What a nanobody needs to hold a VOC family protein

The target is a VOC family protein from Micromonospora globbae.

Target sequence: MTVSNGVTWFEIGTERPDEAQRFYGDVFGWRFTEEGGGGATYRTTEAADGGIGGAIRGTDGAASTYAIFYVQVTDVEETCRRVEAAGGAVVVPAKTNPNGLTSAHLRDPAGNRFGVFTPPPAPGA

Starting nanobody, the first template: QVQLVESGGGLVQAGDSLRVSCAGSGFTFSNRAMGWFRQAPGKEREFVASISSYGRTDYADSVRGRFTISRDNAESMMYLQMNSLKPEDTAVYYCAALSPSFGGGPRGYYVAYWGQGTQVTVSS

Everything said below about structures and about binding comes from a computed model and is likely but untested; residues are numbered sequentially along each chain.

1. Could you say whether P to L at position 100 is a favourable change for binding the target? P100 sits in CDR3, the binder's third loop, and packs against the target's W9, T44 and E46. The prediction is no, unfavourable, and the template stays as it is. The model doesn't place L100 with confidence, so its contacts can't be read. One possible reason is that leucine is flexible where proline is a rigid ring.

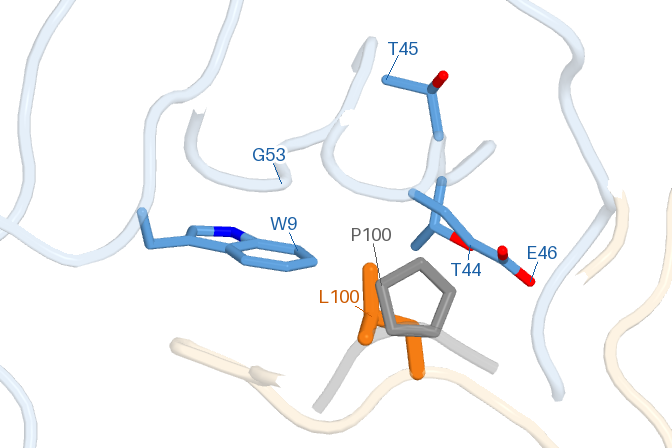
P to L at position 100, with the old side chain in gray, the new one in orange and the target's W9, T44, T45, E46 and G53 in blue. Each close-up shows one of several predicted models, with close polar atoms joined by dashes; a bond that most other predictions lack is treated as absent in the text.

2. Three substitutions arrive together: S to T at position 52 and R to K at position 56, both in CDR2, and S to L at position 101 in CDR3. In the template, S52 only grazes the target's E46, R56 packs on D49, and S101 just brushes W9. Classify the combined effect on binding: increased, decreased or unchanged? Increased, according to the model, and all three substitutions enter the template. T52 still only grazes E46, K56 forms a salt bridge with D49, and L101 packs on W9, E35 and Y42. Leucine's larger, greasier side chain probably helps beside those aromatic rings, but this trial can't divide the credit.

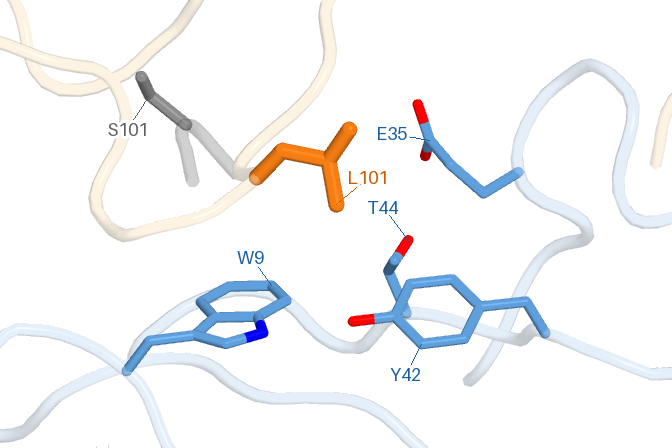
S to L at position 101, near the target's W9, E35, Y42 and T44.

3. S99, in CDR3, hydrogen-bonds to the target's E35. Does the variant with S to I at position 99 gain or lose affinity? It is predicted to lose affinity, so S99 remains. I99 still packs on E35 but no longer hydrogen-bonds to it, and the binder's N31 gives up its hydrogen bond to R31 and its packing on F32. A likely reason is that isoleucine's side chain is purely hydrocarbon and can't satisfy a charged glutamate.

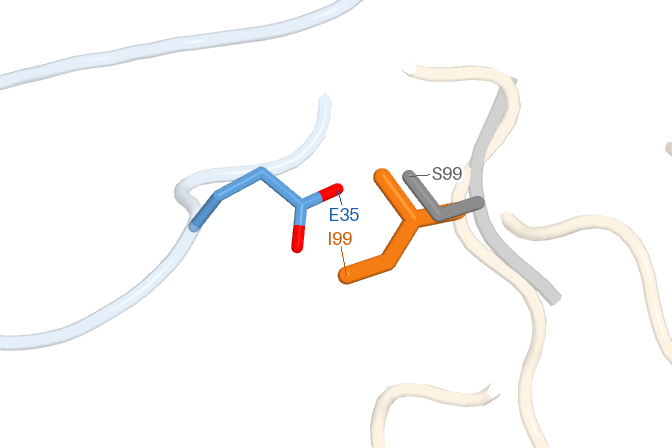
S to I at position 99, beside the target's E35.

4. How does T to H at position 52 alter the way the binder recognises the target? T52, which came in with trial 2, makes only slight contact with E46. Recognition is predicted to be about unchanged, and the template keeps T52. H52 does more locally, both packing on E46 and hydrogen-bonding to it. Elsewhere, though, the backbone hydrogen bond from S30 to R31, the one from N31 to R31 and the salt bridge from K56 to D49 all disappear. The local gain may simply be cancelled by these losses.

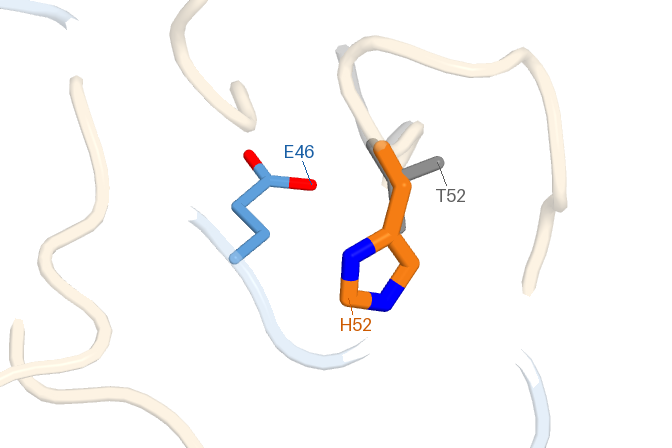
T to H at position 52, beside the target's E46.

5. S53, in CDR2, hydrogen-bonds through its backbone to the target's R31 and E46, and through its side chain to E46. Does S to Y at position 53 bring about stronger binding than the template's? Yes, stronger binding is predicted, and Y53 joins the template. The tyrosine packs on R31 and E46, hydrogen-bonds to the backbone of R31, and keeps a backbone hydrogen bond to E46. Some neighbours pay for it: the binder's R32 loses a salt bridge with E35, for example, though it gains a hydrogen bond to T33. The broad, partly polar ring probably covers more of this charged edge than serine can.

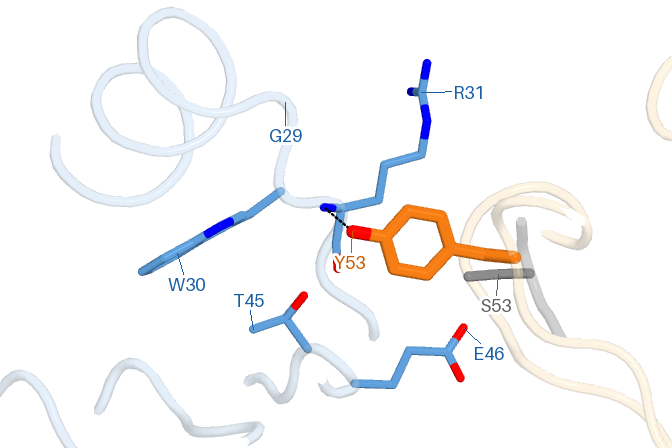
S to Y at position 53, near the target's G29, W30, R31, T45 and E46.

6. Does T to S at position 52 improve binding, or is it a liability? With Y53 in place, T52 now packs on the target's E46. The model says it improves binding, so the template takes S52, the residue the starting nanobody had. The contacts don't explain why: S52 only skims E46, Y54 stops packing on E46, K56 stops packing on D49, and L101 no longer packs on W9.

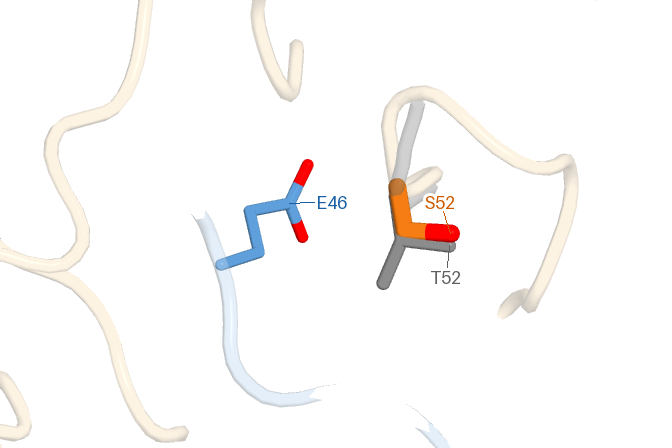
T to S at position 52, beside the target's E46.

7. Is N to R at position 31 a favourable change for binding the target? N31, in CDR1, packs on the target's R31 and hydrogen-bonds to the backbone of F32. No: it is predicted to be strongly unfavourable, and N31 stays. The new arginine makes only marginal contact with Q21, R31, F32 and T33, and the neighbouring S30 loses its backbone hydrogen bond to R31. Placing one positive charge near another, the target's own R31, is a plausible cause.

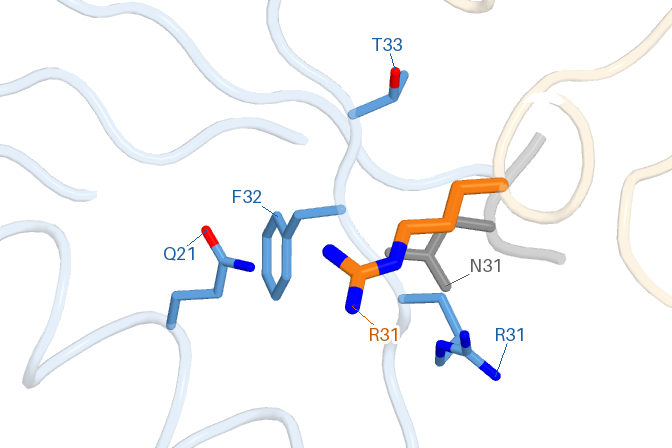
N to R at position 31, near the target's Q21, R31, F32 and T33.

8. F102, in CDR3, packs among the target's W9, Y70, L101 and F117. Would F to R at position 102 leave binding increased, decreased or unchanged? Sharply decreased, by prediction, so the template keeps F102. R102 still packs on W9, L101 and F117 and hydrogen-bonds to Y42, but it loses Y70 and comes close to the target's R57, which carries the same charge. A charged side chain probably sits poorly in such a greasy setting.

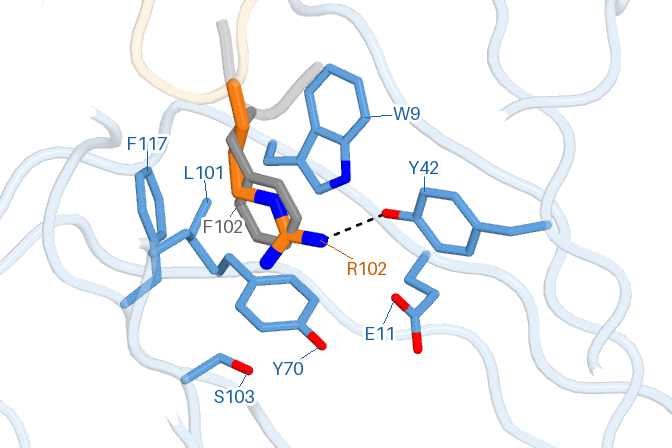
F to R at position 102, near the target's W9, E11, Y42, Y70, L101, S103 and F117.

9. Now F to I at the same position, 102, where the template's phenylalanine has the same four partners. Does this variant gain or lose affinity? It is predicted to lose a great deal, and F102 stays again. I102 holds on to W9, L101 and F117 but not Y70, while the binder's R32 loses its hydrogen bonds to T33 and to the backbone of E34. Isoleucine is greasy too, so what seems to be missing is the flat aromatic ring.

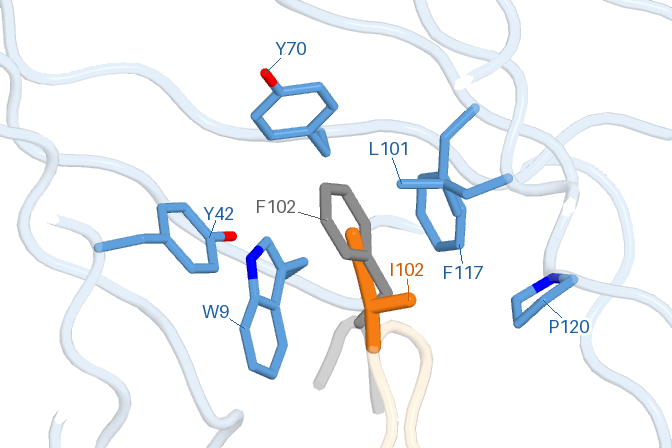
F to I at position 102, near the target's W9, Y42, Y70, L101, F117 and P120.

10. How does S to W at position 30 alter recognition of the target? S30, in CDR1, contributes a backbone hydrogen bond to the target's R31. Recognition is expected to worsen, and S30 remains. W30 hardly meets R31 and the backbone bond is gone, although Y53 gains a hydrogen bond to T45 and L101 packs on W9. The large indole probably finds too little surface here to repay its bulk.

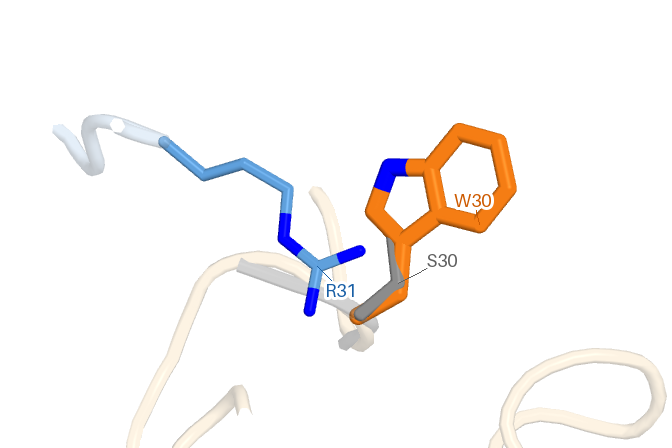
S to W at position 30, beside the target's R31.

11. P100 still packs on the target's W9, T44 and E46. Does P to T at position 100 give stronger binding than the template's? No, binding is predicted to weaken, and P100 is kept. T100 packs only on E46, and Y109 loses both its packing on E46 and its hydrogen bond to it. Threonine, like the leucine tried earlier, lacks proline's rigid ring, which may be what this spot favours.

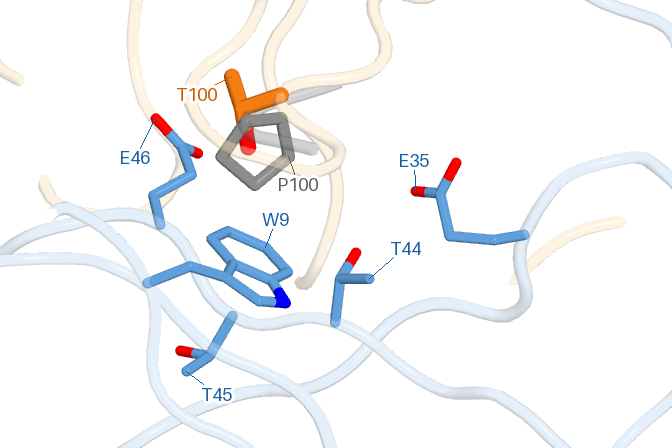
P to T at position 100, near the target's W9, E35, T44, T45 and E46.

12. Three substitutions come as a set: N to F at position 31, Y to S at position 53 and G to P at position 103. N31 packs on the target's R31 and bonds to the backbone of F32; Y53 covers R31 and E46; G103, in CDR3, only touches the edges of T8 and W9. Does the set improve binding, or is it a liability? It is a serious liability in the model, and none of it is adopted. F31 packs on R31 without the bond to F32, S53 returns to serine's earlier hydrogen bonds, and P103 packs on W9. Losing tyrosine's packing may contribute, but the blame can't be divided.

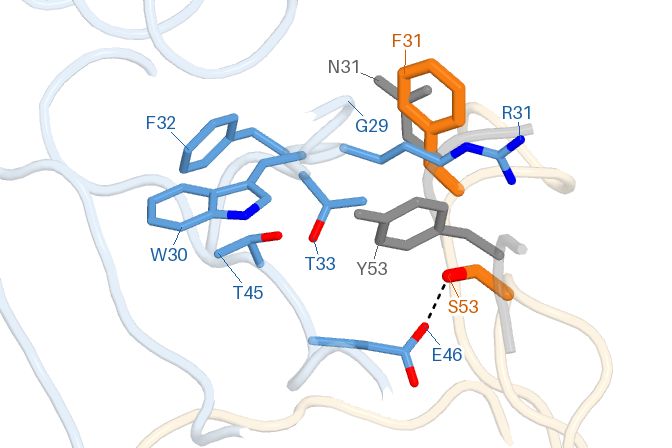
Y to S at position 53 and N to F at position 31, near the target's G29, W30, R31, F32, T33, T45 and E46.

13. Is L to V at position 101 a favourable change for binding the target? L101 packs on the target's E35 and Y42. The predicted answer is neutral, neither favourable nor harmful, and the template keeps leucine. V101 packs on W9 and T44 instead, and Y53 gains a hydrogen bond to T45. Both side chains are greasy, which may be why one can stand in for the other.

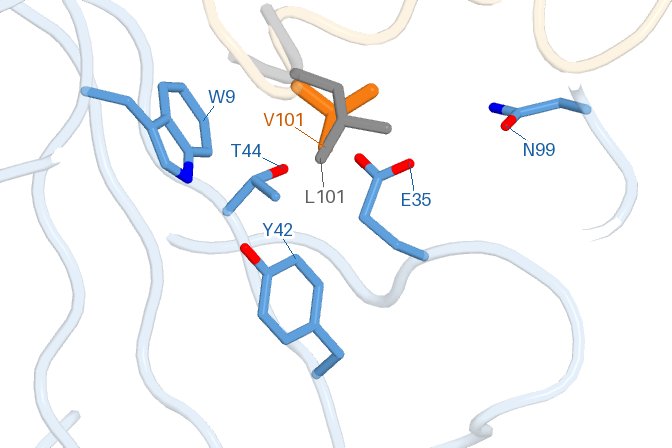
L to V at position 101, near the target's W9, E35, Y42, T44 and N99.

14. R32, in CDR1, packs on the target's T33, hydrogen-bonds to it, and hydrogen-bonds to the backbone of E34. With R to N at position 32, is binding increased, decreased or unchanged? Greatly decreased, the model predicts, and R32 stays. N32 has no reliably modelled position, so its contacts can't be described. Asparagine is shorter and uncharged, and may not replace arginine's reach or its charge near acidic E34 and E35.

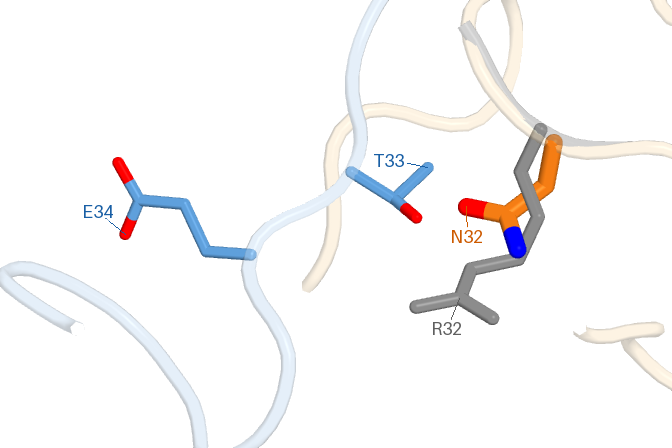
R to N at position 32, near the target's T33 and E34.

15. Does the variant with L to S at position 101 gain or lose affinity? The leucine it replaces packs on the target's E35 and Y42. A large loss of affinity is predicted, and L101 is retained. S101 hydrogen-bonds to E35 and, through its backbone, to N99, but the whole binder now sits differently on the target. Small, polar serine probably can't supply the greasy contact that leucine and valine offer.

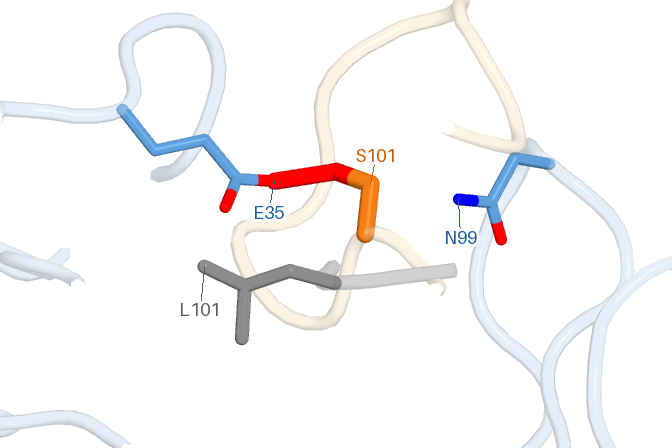
L to S at position 101, with the old binder laid onto the new pose, near the target's E35 and N99.

16. How does Y to G at position 53 alter recognition? Y53 packs on the target's R31 and E46, and hydrogen-bonds to both residues. Recognition is predicted to worsen, so Y53 holds its place. G53 keeps backbone hydrogen bonds to R31 and E46, but with no side chain it has nothing to pack with, the likeliest reason for the loss. Y54 packs on R31 in partial exchange, yet gives up its hydrogen bond to the backbone of A47.

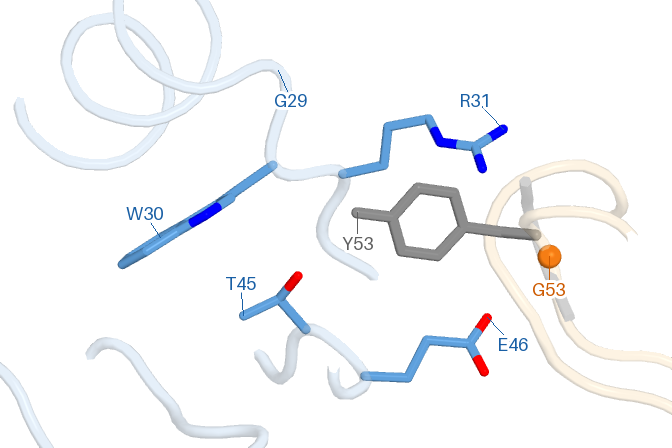
Y to G at position 53, near the target's G29, W30, R31, T45 and E46.

17. S52 lies lightly against the target's E46. Does S to N at position 52 bring about stronger binding than the template's? No, weaker binding is predicted, and S52 stays. The contacts give no clear reason: N52 packs on E46, R32 gains a salt bridge with E35, and A33 gains a backbone hydrogen bond to E46, while the one listed loss is Y54's hydrogen bond to the backbone of A47.

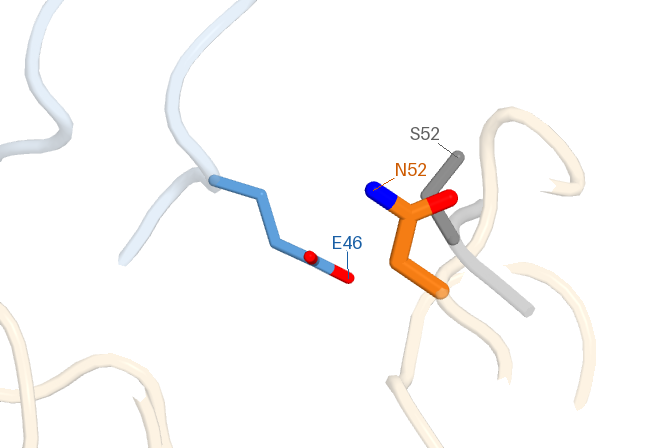
S to N at position 52, beside the target's E46.

18. Three substitutions are made at once: R to D at position 32, S to K at position 52 and Y to R at position 53. They replace R32's contacts with T33 and E34, S52's light touch on E46, and Y53's hold on R31 and E46. Do they improve binding, or are they a liability? Together they are predicted to be a severe liability, and the template is unchanged. None of the three new side chains is placed with confidence. D32 near the target's acidic E34 and E35, and R53 near its R31, would set like charges together, but no single substitution can be blamed.

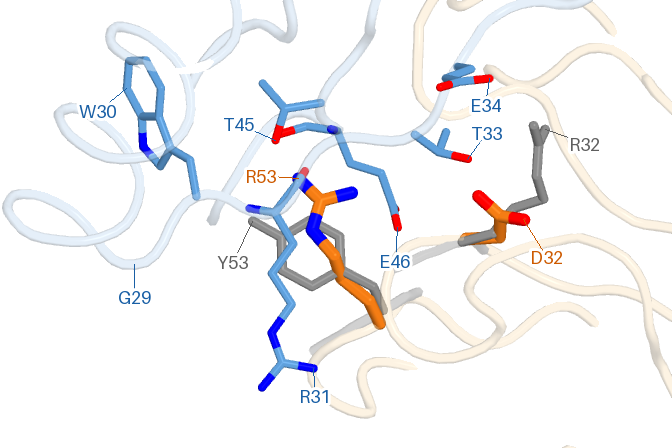
Y to R at position 53 and R to D at position 32, with the variant laid onto the earlier design's pose, near the target's G29, W30, R31, T33, E34, T45 and E46.

The best design overall is the template set in trial 6. It differs from the starting nanobody by S to Y at position 53, R to K at position 56 and S to L at position 101, and is predicted to bind far better.

Final nanobody: QVQLVESGGGLVQAGDSLRVSCAGSGFTFSNRAMGWFRQAPGKEREFVASISYYGKTDYADSVRGRFTISRDNAESMMYLQMNSLKPEDTAVYYCAALSPLFGGGPRGYYVAYWGQGTQVTVSS

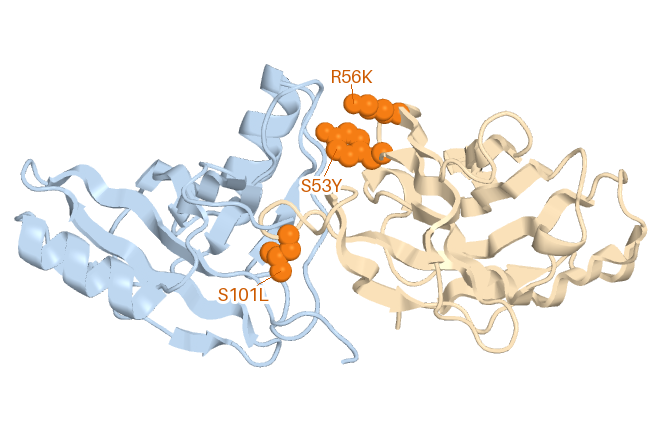
The whole final complex, with the target in pale blue, the binder in pale orange and the side chains that differ from the start as orange spheres.

What does this target want from a binder? The predictions favour an aromatic ring at position 102, set among W9, Y70, L101 and F117; neither a charged nor an aliphatic replacement serves. Beside it, position 101 wants a greasy side chain, leucine or valine, and not serine. Position 100 favours proline, and position 99 a small polar residue that can hydrogen-bond to E35.

Along the target's R31 and E46, tyrosine at position 53 does better than serine did in an earlier template, and better than glycine. Position 52 is best left as serine: threonine and asparagine rank lower beside Y53, and histidine only matched threonine before Y53 arrived. In CDR1, the predictions favour arginine at position 32, near E34 and E35, and asparagine at position 31, where added positive charge looks harmful. S30 is better left small. Lysine at position 56 was never tested alone, so its value remains open.

The things to avoid are positive charge close to the target's R31, charge in the greasy pocket around F102, and bulk at position 30, where there is little to pack against.